This site on the secretion system C-terminal sorting domain-containing protein from the Chryseobacterium group presents two kinds of surface. One is a loop whose small side chains leave its backbone exposed, and the other is a stretch of strands where hydrophobic residues lie among lysines. An antibody Fv has to meet both at once. All structures and outcomes here are computed, not measured.

Target sequence: MAVSDVNKVSFKYYPNPVKDILTLSSSEKVNSISIYNVAGQLIKSNKDANTIDMSTLSTGIYLIKTNIGSEIQTFKVIKK

Starting Fv: VH: QVQLVQSGAEVKKPGASVKVSCKASGYTFTDHAINWVRQAPGQGLEWMGLILSVFDFTNYAQKLQGRVTMTTDTSTSTAYMELRSLRSDDTAVYYCARQDKGGYFDYWGQGTLVTVSS VL: DIQMTQSPSSLSASVGDRVTITCKASQNIGYNLGWYQQKPGKAPKRLIYSASTLDSGVPSRFSGSGSGTEFTLTISNLQPEDFATYYCQQVASLPWTFGQGTKLEIK

Predicted complex (target, then binder):
């Protein structure tokens, strides 16, 4: 489980590596989750959910942009 | 209004380095990758690489790996491309371009001529 | 890497003509193709994305078609301002690659 930088809204995301479902955990509302590939293309996004299904994505590194509370947070995950 | 403004023309000797700047305005800088593309005189477009500033992530064309570094300063909404160990065949116009969500380049800088000559 | 091959490399045409420029990909890229126009001394300008979608402000005499491995840019009712070099670009996978360009000269 990875944790965010101390200068931002605290949250956790798991599992990493992820096979199927990426889950975000925070005391603030998760307003959106967007998955980008390493080319900067938007692959998938959702709204008003703290999970996102990655089961159909190819193995590799993905870049996650999420809106939690009033803040934009970013992190990397490994899809297995 | 989206605008990308690049630094001015440069003349360099072989073996030197050049760093070209690209100042973005009119959009949220961290929402888009910046790509660098060069064009030798009379030639086509050659992709050099991209930087995703919000993720601190770069991807470089293989032939330039080891010679190129792409960075950003998000406080000034500026992207930089540094090319080292310059050779005469690096003479080109260097463009920065904003990438849309699909991967296409919707806005381009005006170009920066870099001339490498003895 | 995905290679993009444009043809012809150059052509001459008259005002009012209809011209067609072809772009072939070395593997299936779906609809992941863009077209750019570059006038002398200027940066490229996007004309078409997703193979056939015209960018805002692009005249309707420009059209794109194709999918998979073969794509065309068609310019109908050619105007003097259409003198330029045209490039295709694939955005299916990194590295992004361009065709070699097609120089369109107006007679």
């Amino acid at each position: 489980m990875a944790v965010s930088d101390v200068n931002k809204v605290s949250f956790k995301y798991y599992p990493n590596p992820v096979k199927d479902i990426l889950t975000l955990s925070s005391s603030e509302k998760v307003n959106s989750i967007s998955i980008y590939n390493v080319a900067g293309q938007l692959i998938k996004s959702n709204k008003d959910a703290n999970t996102i299904d990655m089961s159909t994505l190819s193995t590799g590194i993905y870049l996650i942009k999420t809106n939690i509370g009033s803040e934009i947070q970013t992190f990397k995950v490994i899809k297995k | 209004q989206v605008q990308l403004v690049q630094s001015g023309a440069e003349v360099k000797k072989p073996g030197a380095s050049v760093k070209v700047s690209c100042k973005a305005s009119g959009y949220t800088f961290t929402d888009h990758a910046i790509n660098w593309v060069r064009q030798a005189p009379g030639q086509g477009l050659e992709w050099m690489g991209l930087i995703l500033s919000v993720f601190d992530f770069t991807n470089y064309a293989q032939k330039l790996q080891g010679r190129v570094t792409m960075t950003t300063d998000t406080s000034t909404s500026t992207a930089y491309m540094e090319l080292r160990s310059l050779r005469s065949d690096d003479t080109a116009v260097y463009y920065c371009a904003r990438q849309d969500k699909g991967g296409y380049f919707d806005y381009w800088g005006q170009g920066t001529l870099v001339t490498v000559s003895s | 890497d995905i290679q993009m091959t444009q043809s012809p490399s150059s052509l001459s045409a008259s005002v009012g003509d209809r011209v067609t420029i072809t772009c072939k990909a070395s593997q299936n890229i779906g609809y992941n193709l863009g077209w750019y126009q570059q006038k002398p001394g200027k940066a490229p300008k996007r004309l078409i994305y997703s193979a056939s979608t015209l960018d805002s402000g692009v005249p309707s005499r420009f059209s794109g078609s194709g999918s998979g491995t073969e794509f065309t840019l068609t310019i109908s009712n050619l105007q003097p301002e259409d003198f330029a070099t045209y490039y295709c670009q694939q955005v299916a996978s990194l590295p992004w690659t361009f065709g070699q360009g097609t120089k369109l000269e107006i007679k």

Numbering runs sequentially along each chain, without an antibody numbering scheme. The target loop spans Asn37 to Leu42, and the strands contribute Tyr36, Leu63, Ile64, Lys65, Ile72, Thr74 and Lys76. Each variant is built on, and compared with, the best design so far, called the baseline.

## Heavy-chain F57H

Heavy-chain Phe57, in CDR-H2, rests against target Val38 and Leu63. With F57H, we'd expect binding to be stronger than the starting design's.

Histidine keeps the Val38 contact, though it draws back from Leu63 in this model, and heavy-chain Asn59 gains a hydrogen bond to the Val38 backbone. The smaller ring may let this edge of CDR-H2 settle against the target loop. F57H enters the baseline.

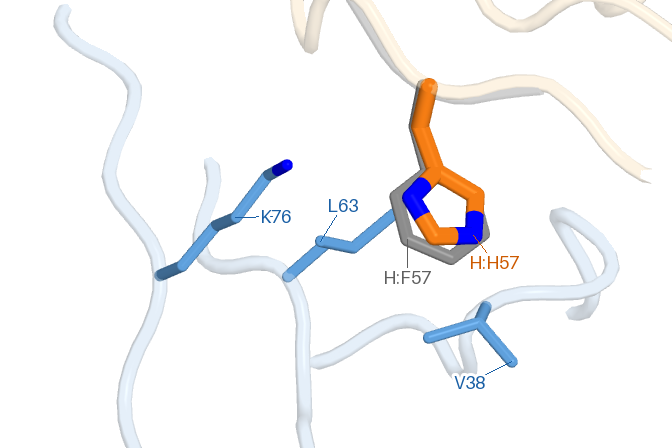
Heavy-chain F57H beside target Val38, Leu63 and Lys76, with the old side chain gray, the new one orange and the target blue. Only one of the repeated predictions is pictured each time, with dashes for its possible hydrogen bonds; the text counts only contacts that most of the models share.

## Heavy-chain F55H

Heavy-chain Phe55, also in CDR-H2, lies across target Leu63, Ile64 and Thr74. With F55H in place, predicted binding falls sharply.

The variant has no reliable bound pose, so its contacts cannot be read. A smaller, more polar ring is probably a poor cover for this largely nonpolar patch. Phe55 stays.

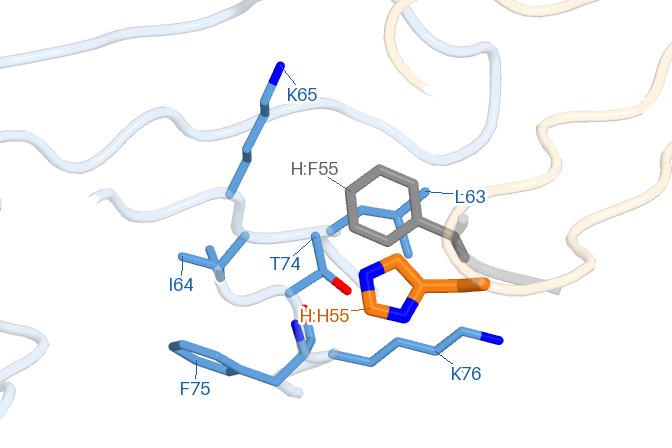
Heavy-chain F55H, laid onto the baseline pose, near target Leu63, Ile64 and Thr74.

## Heavy-chain F55D

F55D replaces the same ring over target Leu63, Ile64 and Thr74 with a short acid. Predicted affinity goes far down.

Again, no trustworthy pose emerges. Target Lys65 and Lys76 are nearby, but any attraction to them seems unable to repay the lost hydrophobic contact and the cost of stripping water from a carboxylate. The baseline stands.

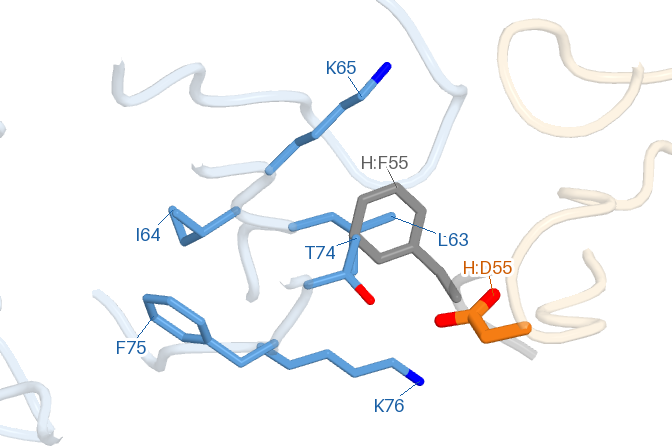
Heavy-chain F55D, laid onto the baseline pose, near target Leu63, Lys65, Thr74 and Lys76.

## Heavy-chain D100W

Heavy-chain Asp100, in CDR-H3, only grazes target Gly40. D100W greatly impairs modelled binding.

The tryptophan finds no consistent partner. Heavy-chain Lys101 loses both its backbone hydrogen bond and its packing with target Leu42, and heavy-chain Leu52 shifts from target Gly40 to Tyr36. New contacts, from heavy-chain Thr30 to target Lys65 and heavy-chain Val54 to target Thr74, do not compensate. The indole probably distorts CDR-H3, and Asp100 is kept.

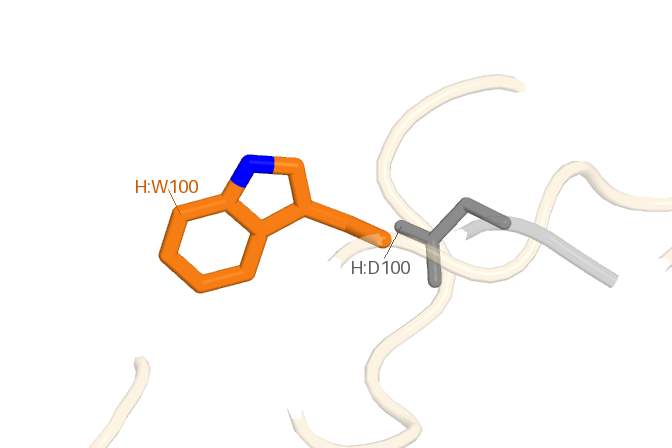
Heavy-chain D100W, with no target residue close enough to be drawn.

## Heavy-chain L52V+F55L

In CDR-H2, heavy-chain Leu52 touches target Gly40, while Phe55 covers target Leu63, Ile64 and Thr74. L52V+F55L shortens both side chains, leaving predicted affinity much diminished.

Val52 contacts target Leu63 instead of Gly40, and Leu55 misses Ile64. Heavy-chain His57 gains a hydrogen bond to target Lys76. Hydrophobicity without enough reach seems insufficient, though the blame cannot be divided between the substitutions. Neither is kept.

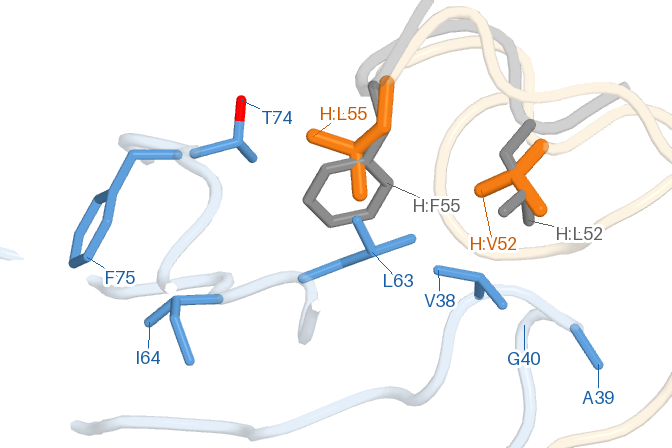
Heavy-chain L52V+F55L near target Gly40, Leu63, Ile64 and Thr74.

## Heavy-chain L52M

L52M changes heavy-chain Leu52 alone, whose contact is with target Gly40. We'd expect this variant to bind more strongly than the baseline.

Methionine retains Gly40 and extends to target Val38, Ala39 and Leu63. Heavy-chain Phe55 adds contact with target Lys65, and heavy-chain Gln99 gains a hydrogen bond to the Gly40 backbone. A flexible, unbranched chain likely fits between loop and strand better than a branched one. L52M is carried forward.

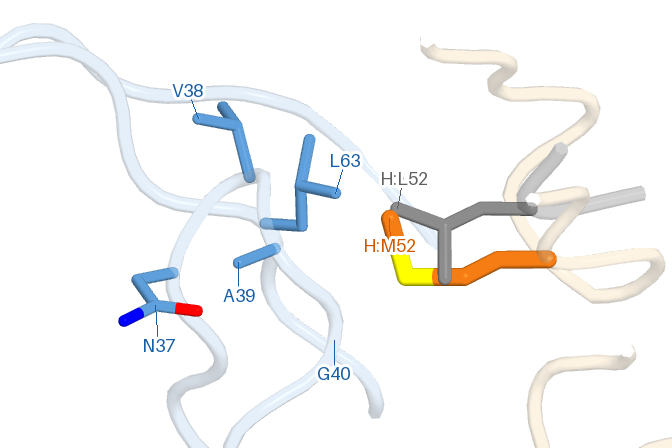
Heavy-chain L52M among target Val38, Ala39, Gly40 and Leu63.

## Heavy-chain F55Y+G102E

Heavy-chain Phe55 now touches target Tyr36, Leu63, Ile64, Lys65 and Thr74, while Gly102 in CDR-H3 hydrogen-bonds through its backbone to target Gln41. With F55Y+G102E in place, predicted binding falls steeply.

Tyr55 hydrogen-bonds to the Ile64 backbone and trades Tyr36 and Lys65 for target Phe75 and Lys76. Glu102 preserves the Gln41 bond. Heavy-chain Val54 gains target Thr74, while heavy-chain His57 loses a baseline contact with Leu63. The shifted ring or the loss of glycine's flexibility could be responsible, and the pair cannot tell us which. Both are dropped.

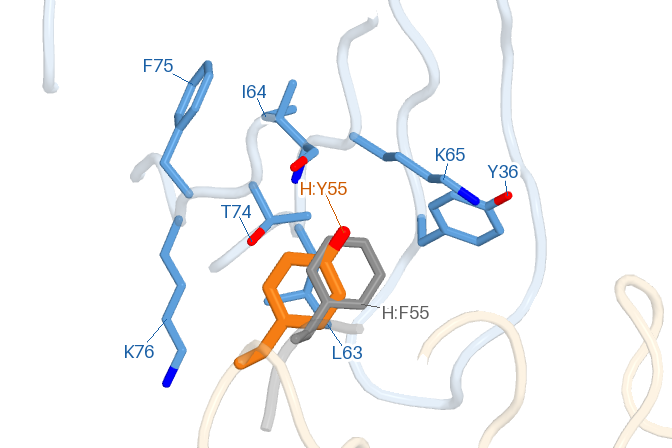
Heavy-chain F55Y near target Tyr36, Leu63, Ile64, Thr74, Phe75 and Lys76.

## Light-chain L94Q

Light-chain Leu94, in CDR-L3, leans on target Ala39. Predicted affinity for L94Q goes down.

Glutamine still reaches Ala39, but heavy-chain Met52 no longer does. An amide is plausibly a poorer neighbour for alanine's methyl group, so Leu94 remains.

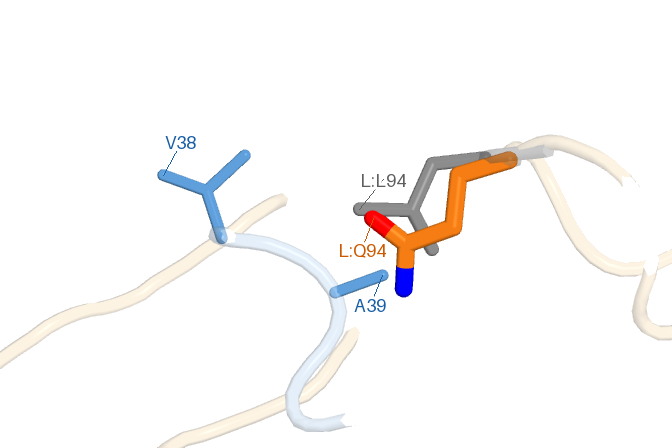
Light-chain L94Q beside target Val38 and Ala39.

## Heavy-chain H57F+K101D

In this baseline, heavy-chain His57 touches target Val38 and Leu63 and hydrogen-bonds to the Val38 backbone. Heavy-chain Lys101 lies against target Leu42, with a hydrogen bond between their backbones. H57F+K101D hardly moves modelled binding.

Phe57 gives up its hydrogen bond but adds contact with target Lys76, and heavy-chain Met52 loses Ala39. Asp101 holds Leu42 as lysine does, suggesting that charge matters little there, although opposing effects could be cancelling. The baseline is unchanged.

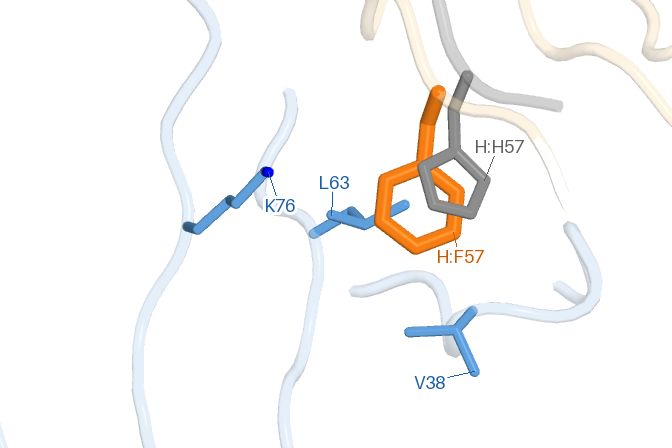
Heavy-chain H57F beside target Val38, Leu63 and Lys76.

## Light-chain L94W

L94W puts a large aromatic where light-chain Leu94 meets target Ala39. Predicted affinity is greatly diminished.

Tryptophan also touches Ala39, and the contacts do not explain the drop. Together with the glutamine result, this suggests that both modest size and nonpolar character matter. Leucine is kept.

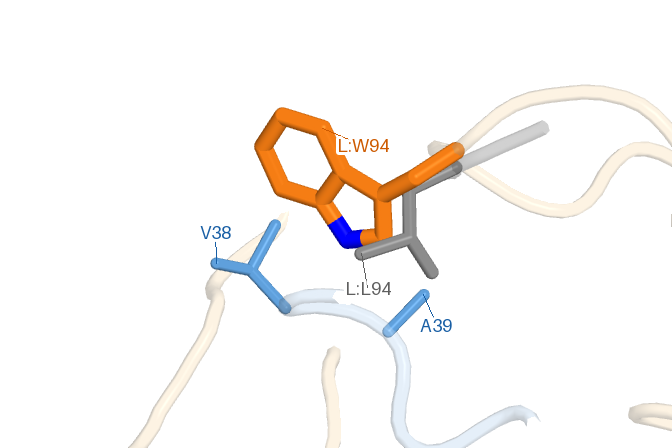
Light-chain L94W beside target Val38 and Ala39.

## Heavy-chain V54L+K101P

Heavy-chain Val54, in CDR-H2, just brushes target Ile72 and Thr74, while Lys101 holds target Leu42 by packing and a backbone bond. For V54L+K101P, we'd expect stronger binding than the baseline's.

Leu54 settles against target Lys65 and Thr74, and Pro101 preserves both interactions with Leu42. Leucine's extra reach may improve packing, and proline may stiffen CDR-H3, but neither substitution is tested alone. Both join the baseline.

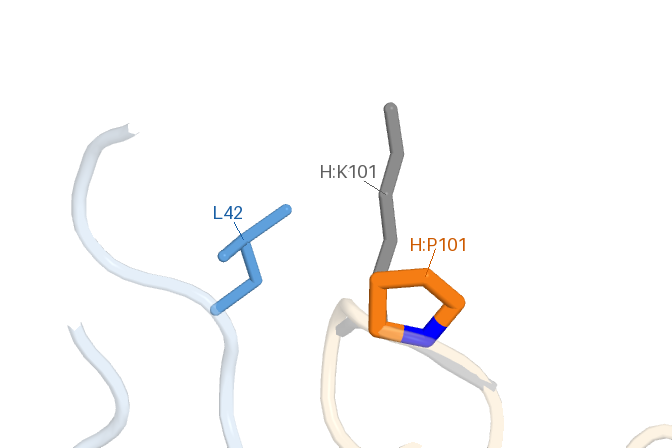
Heavy-chain K101P beside target Leu42.

## Heavy-chain P101N

P101N replaces the heavy-chain proline that packs and pairs its backbone with target Leu42. Predicted binding stays about level.

Asparagine keeps both interactions, although heavy-chain Asn59 loses its bond to target Val38. Proline's rigidity thus seems dispensable, which hints that Leu54 supplies the preceding gain. The baseline retains Pro101.

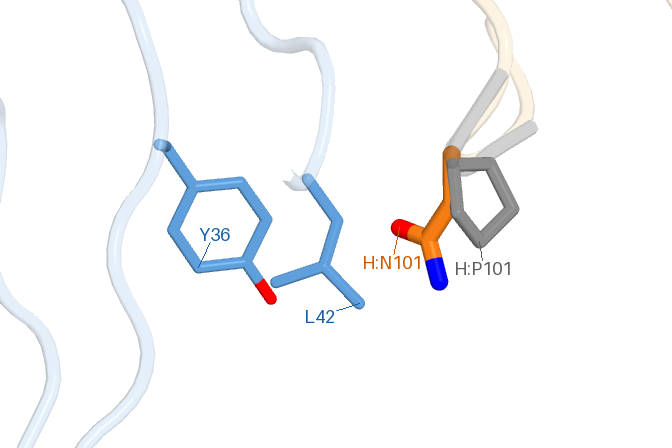
Heavy-chain P101N near target Tyr36 and Leu42.

## Heavy-chain M52Y

Heavy-chain Met52 spans target Val38, Ala39, Gly40 and Leu63. Predicted affinity for M52Y goes down.

Tyrosine keeps Gly40 and reaches target Tyr36 but abandons the rest, and a hydrogen bond gained from heavy-chain His57 to the Val38 backbone does not make up for it. A rigid ring probably cannot follow the contour that methionine does. Met52 stays.

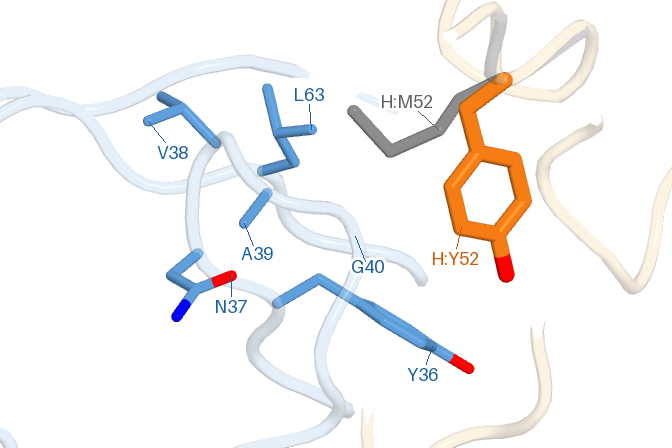
Heavy-chain M52Y near target Tyr36, Val38, Ala39, Gly40 and Leu63.

## Heavy-chain Q99R

Heavy-chain Gln99, in CDR-H3, hydrogen-bonds to the backbone of target Ala39 and Gly40. Q99R severely impairs modelled binding.

Arginine keeps those bonds and adds contact with target Gln41, while light-chain Leu94 gains target Val38. However, heavy-chain Pro101 lets go of target Leu42, and the salt bridge from heavy-chain Asp31 to target Lys65 disappears. The longer, charged side chain likely pushes the partners out of register, so Gln99 remains.

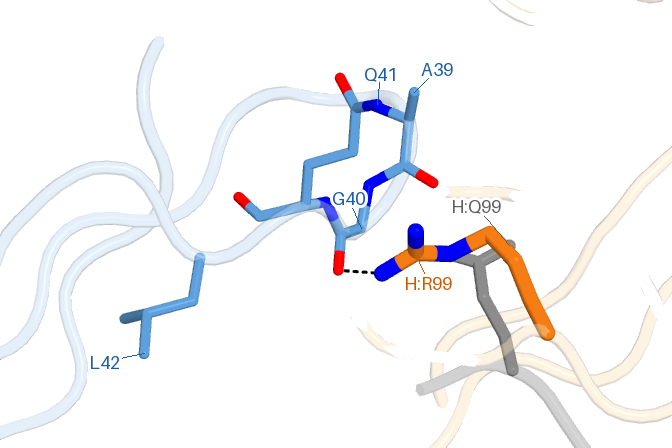
Heavy-chain Q99R beside target Ala39, Gly40, Gln41 and Leu42.

## Light-chain L33V

Light-chain Leu33, in CDR-L1, has no persistent contact with the target. With L33V, predicted affinity is essentially retained.

Valine makes no lasting contact either, so this conservative substitution probably goes unfelt at the interface. It is not adopted.

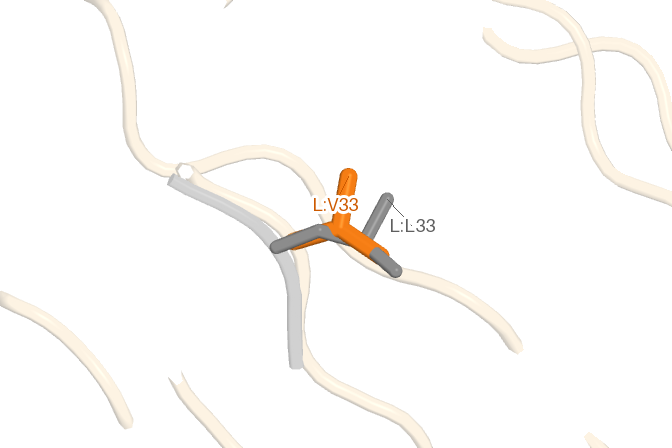
Light-chain L33V, with no target residue near enough to be drawn.

## What this target wants

The best design carries heavy-chain L52M+V54L+F57H+K101P. It has a confidently modelled interface and is predicted to bind far better than the starting Fv.

Final Fv: VH: QVQLVQSGAEVKKPGASVKVSCKASGYTFTDHAINWVRQAPGQGLEWMGLIMSLFDHTNYAQKLQGRVTMTTDTSTSTAYMELRSLRSDDTAVYYCARQDPGGYFDYWGQGTLVTVSS VL: DIQMTQSPSSLSASVGDRVTITCKASQNIGYNLGWYQQKPGKAPKRLIYSASTLDSGVPSRFSGSGSGTEFTLTISNLQPEDFATYYCQQVASLPWTFGQGTKLEIK

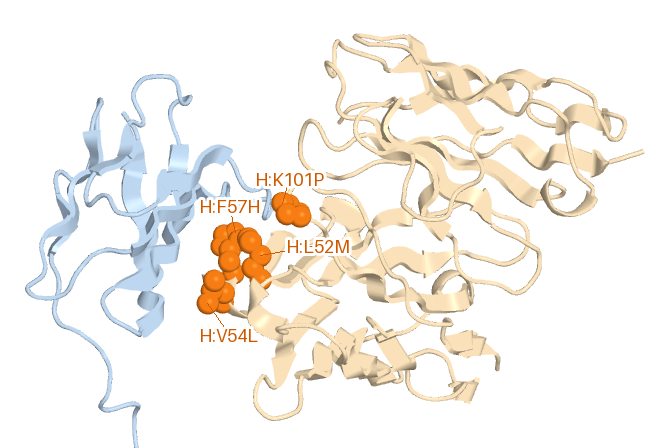
The final complex, with the target pale blue, the Fv pale orange and the side chains that differ from the start as orange spheres.

Over the strands, the predictions favor a well-fitted hydrophobic CDR-H2: heavy-chain Phe55 across target Tyr36, Leu63, Ile64 and Thr74, flexible Met52 bridging loop and strand, and probably Leu54 reaching Lys65 and Thr74. Histidine has an edge at heavy-chain 57, though phenylalanine is tolerated alongside Asp101. Heavy-chain Asp31 supplies a salt bridge to target Lys65.

Along the loop, they favor preserving hydrogen bonds from heavy-chain Asn59 to target Val38, Gln99 to Ala39 and Gly40, and position 101 to Leu42, all directed at the target's backbone. The side chain at 101 can vary widely. The backbones of heavy-chain Gly102 and light-chain Val91 hold target Gln41, while heavy-chain Leu50 and light-chain Leu94 and Trp96 enclose Ala39 in nonpolar groups.

The predictions argue against polar replacements at heavy-chain 55 or light-chain 94, against shortening heavy-chain 52 and 55 together, and against bulky side chains at heavy-chain 52, 99 and 100 or light-chain 94. A new contact seems to be worth little here if it displaces the existing ones.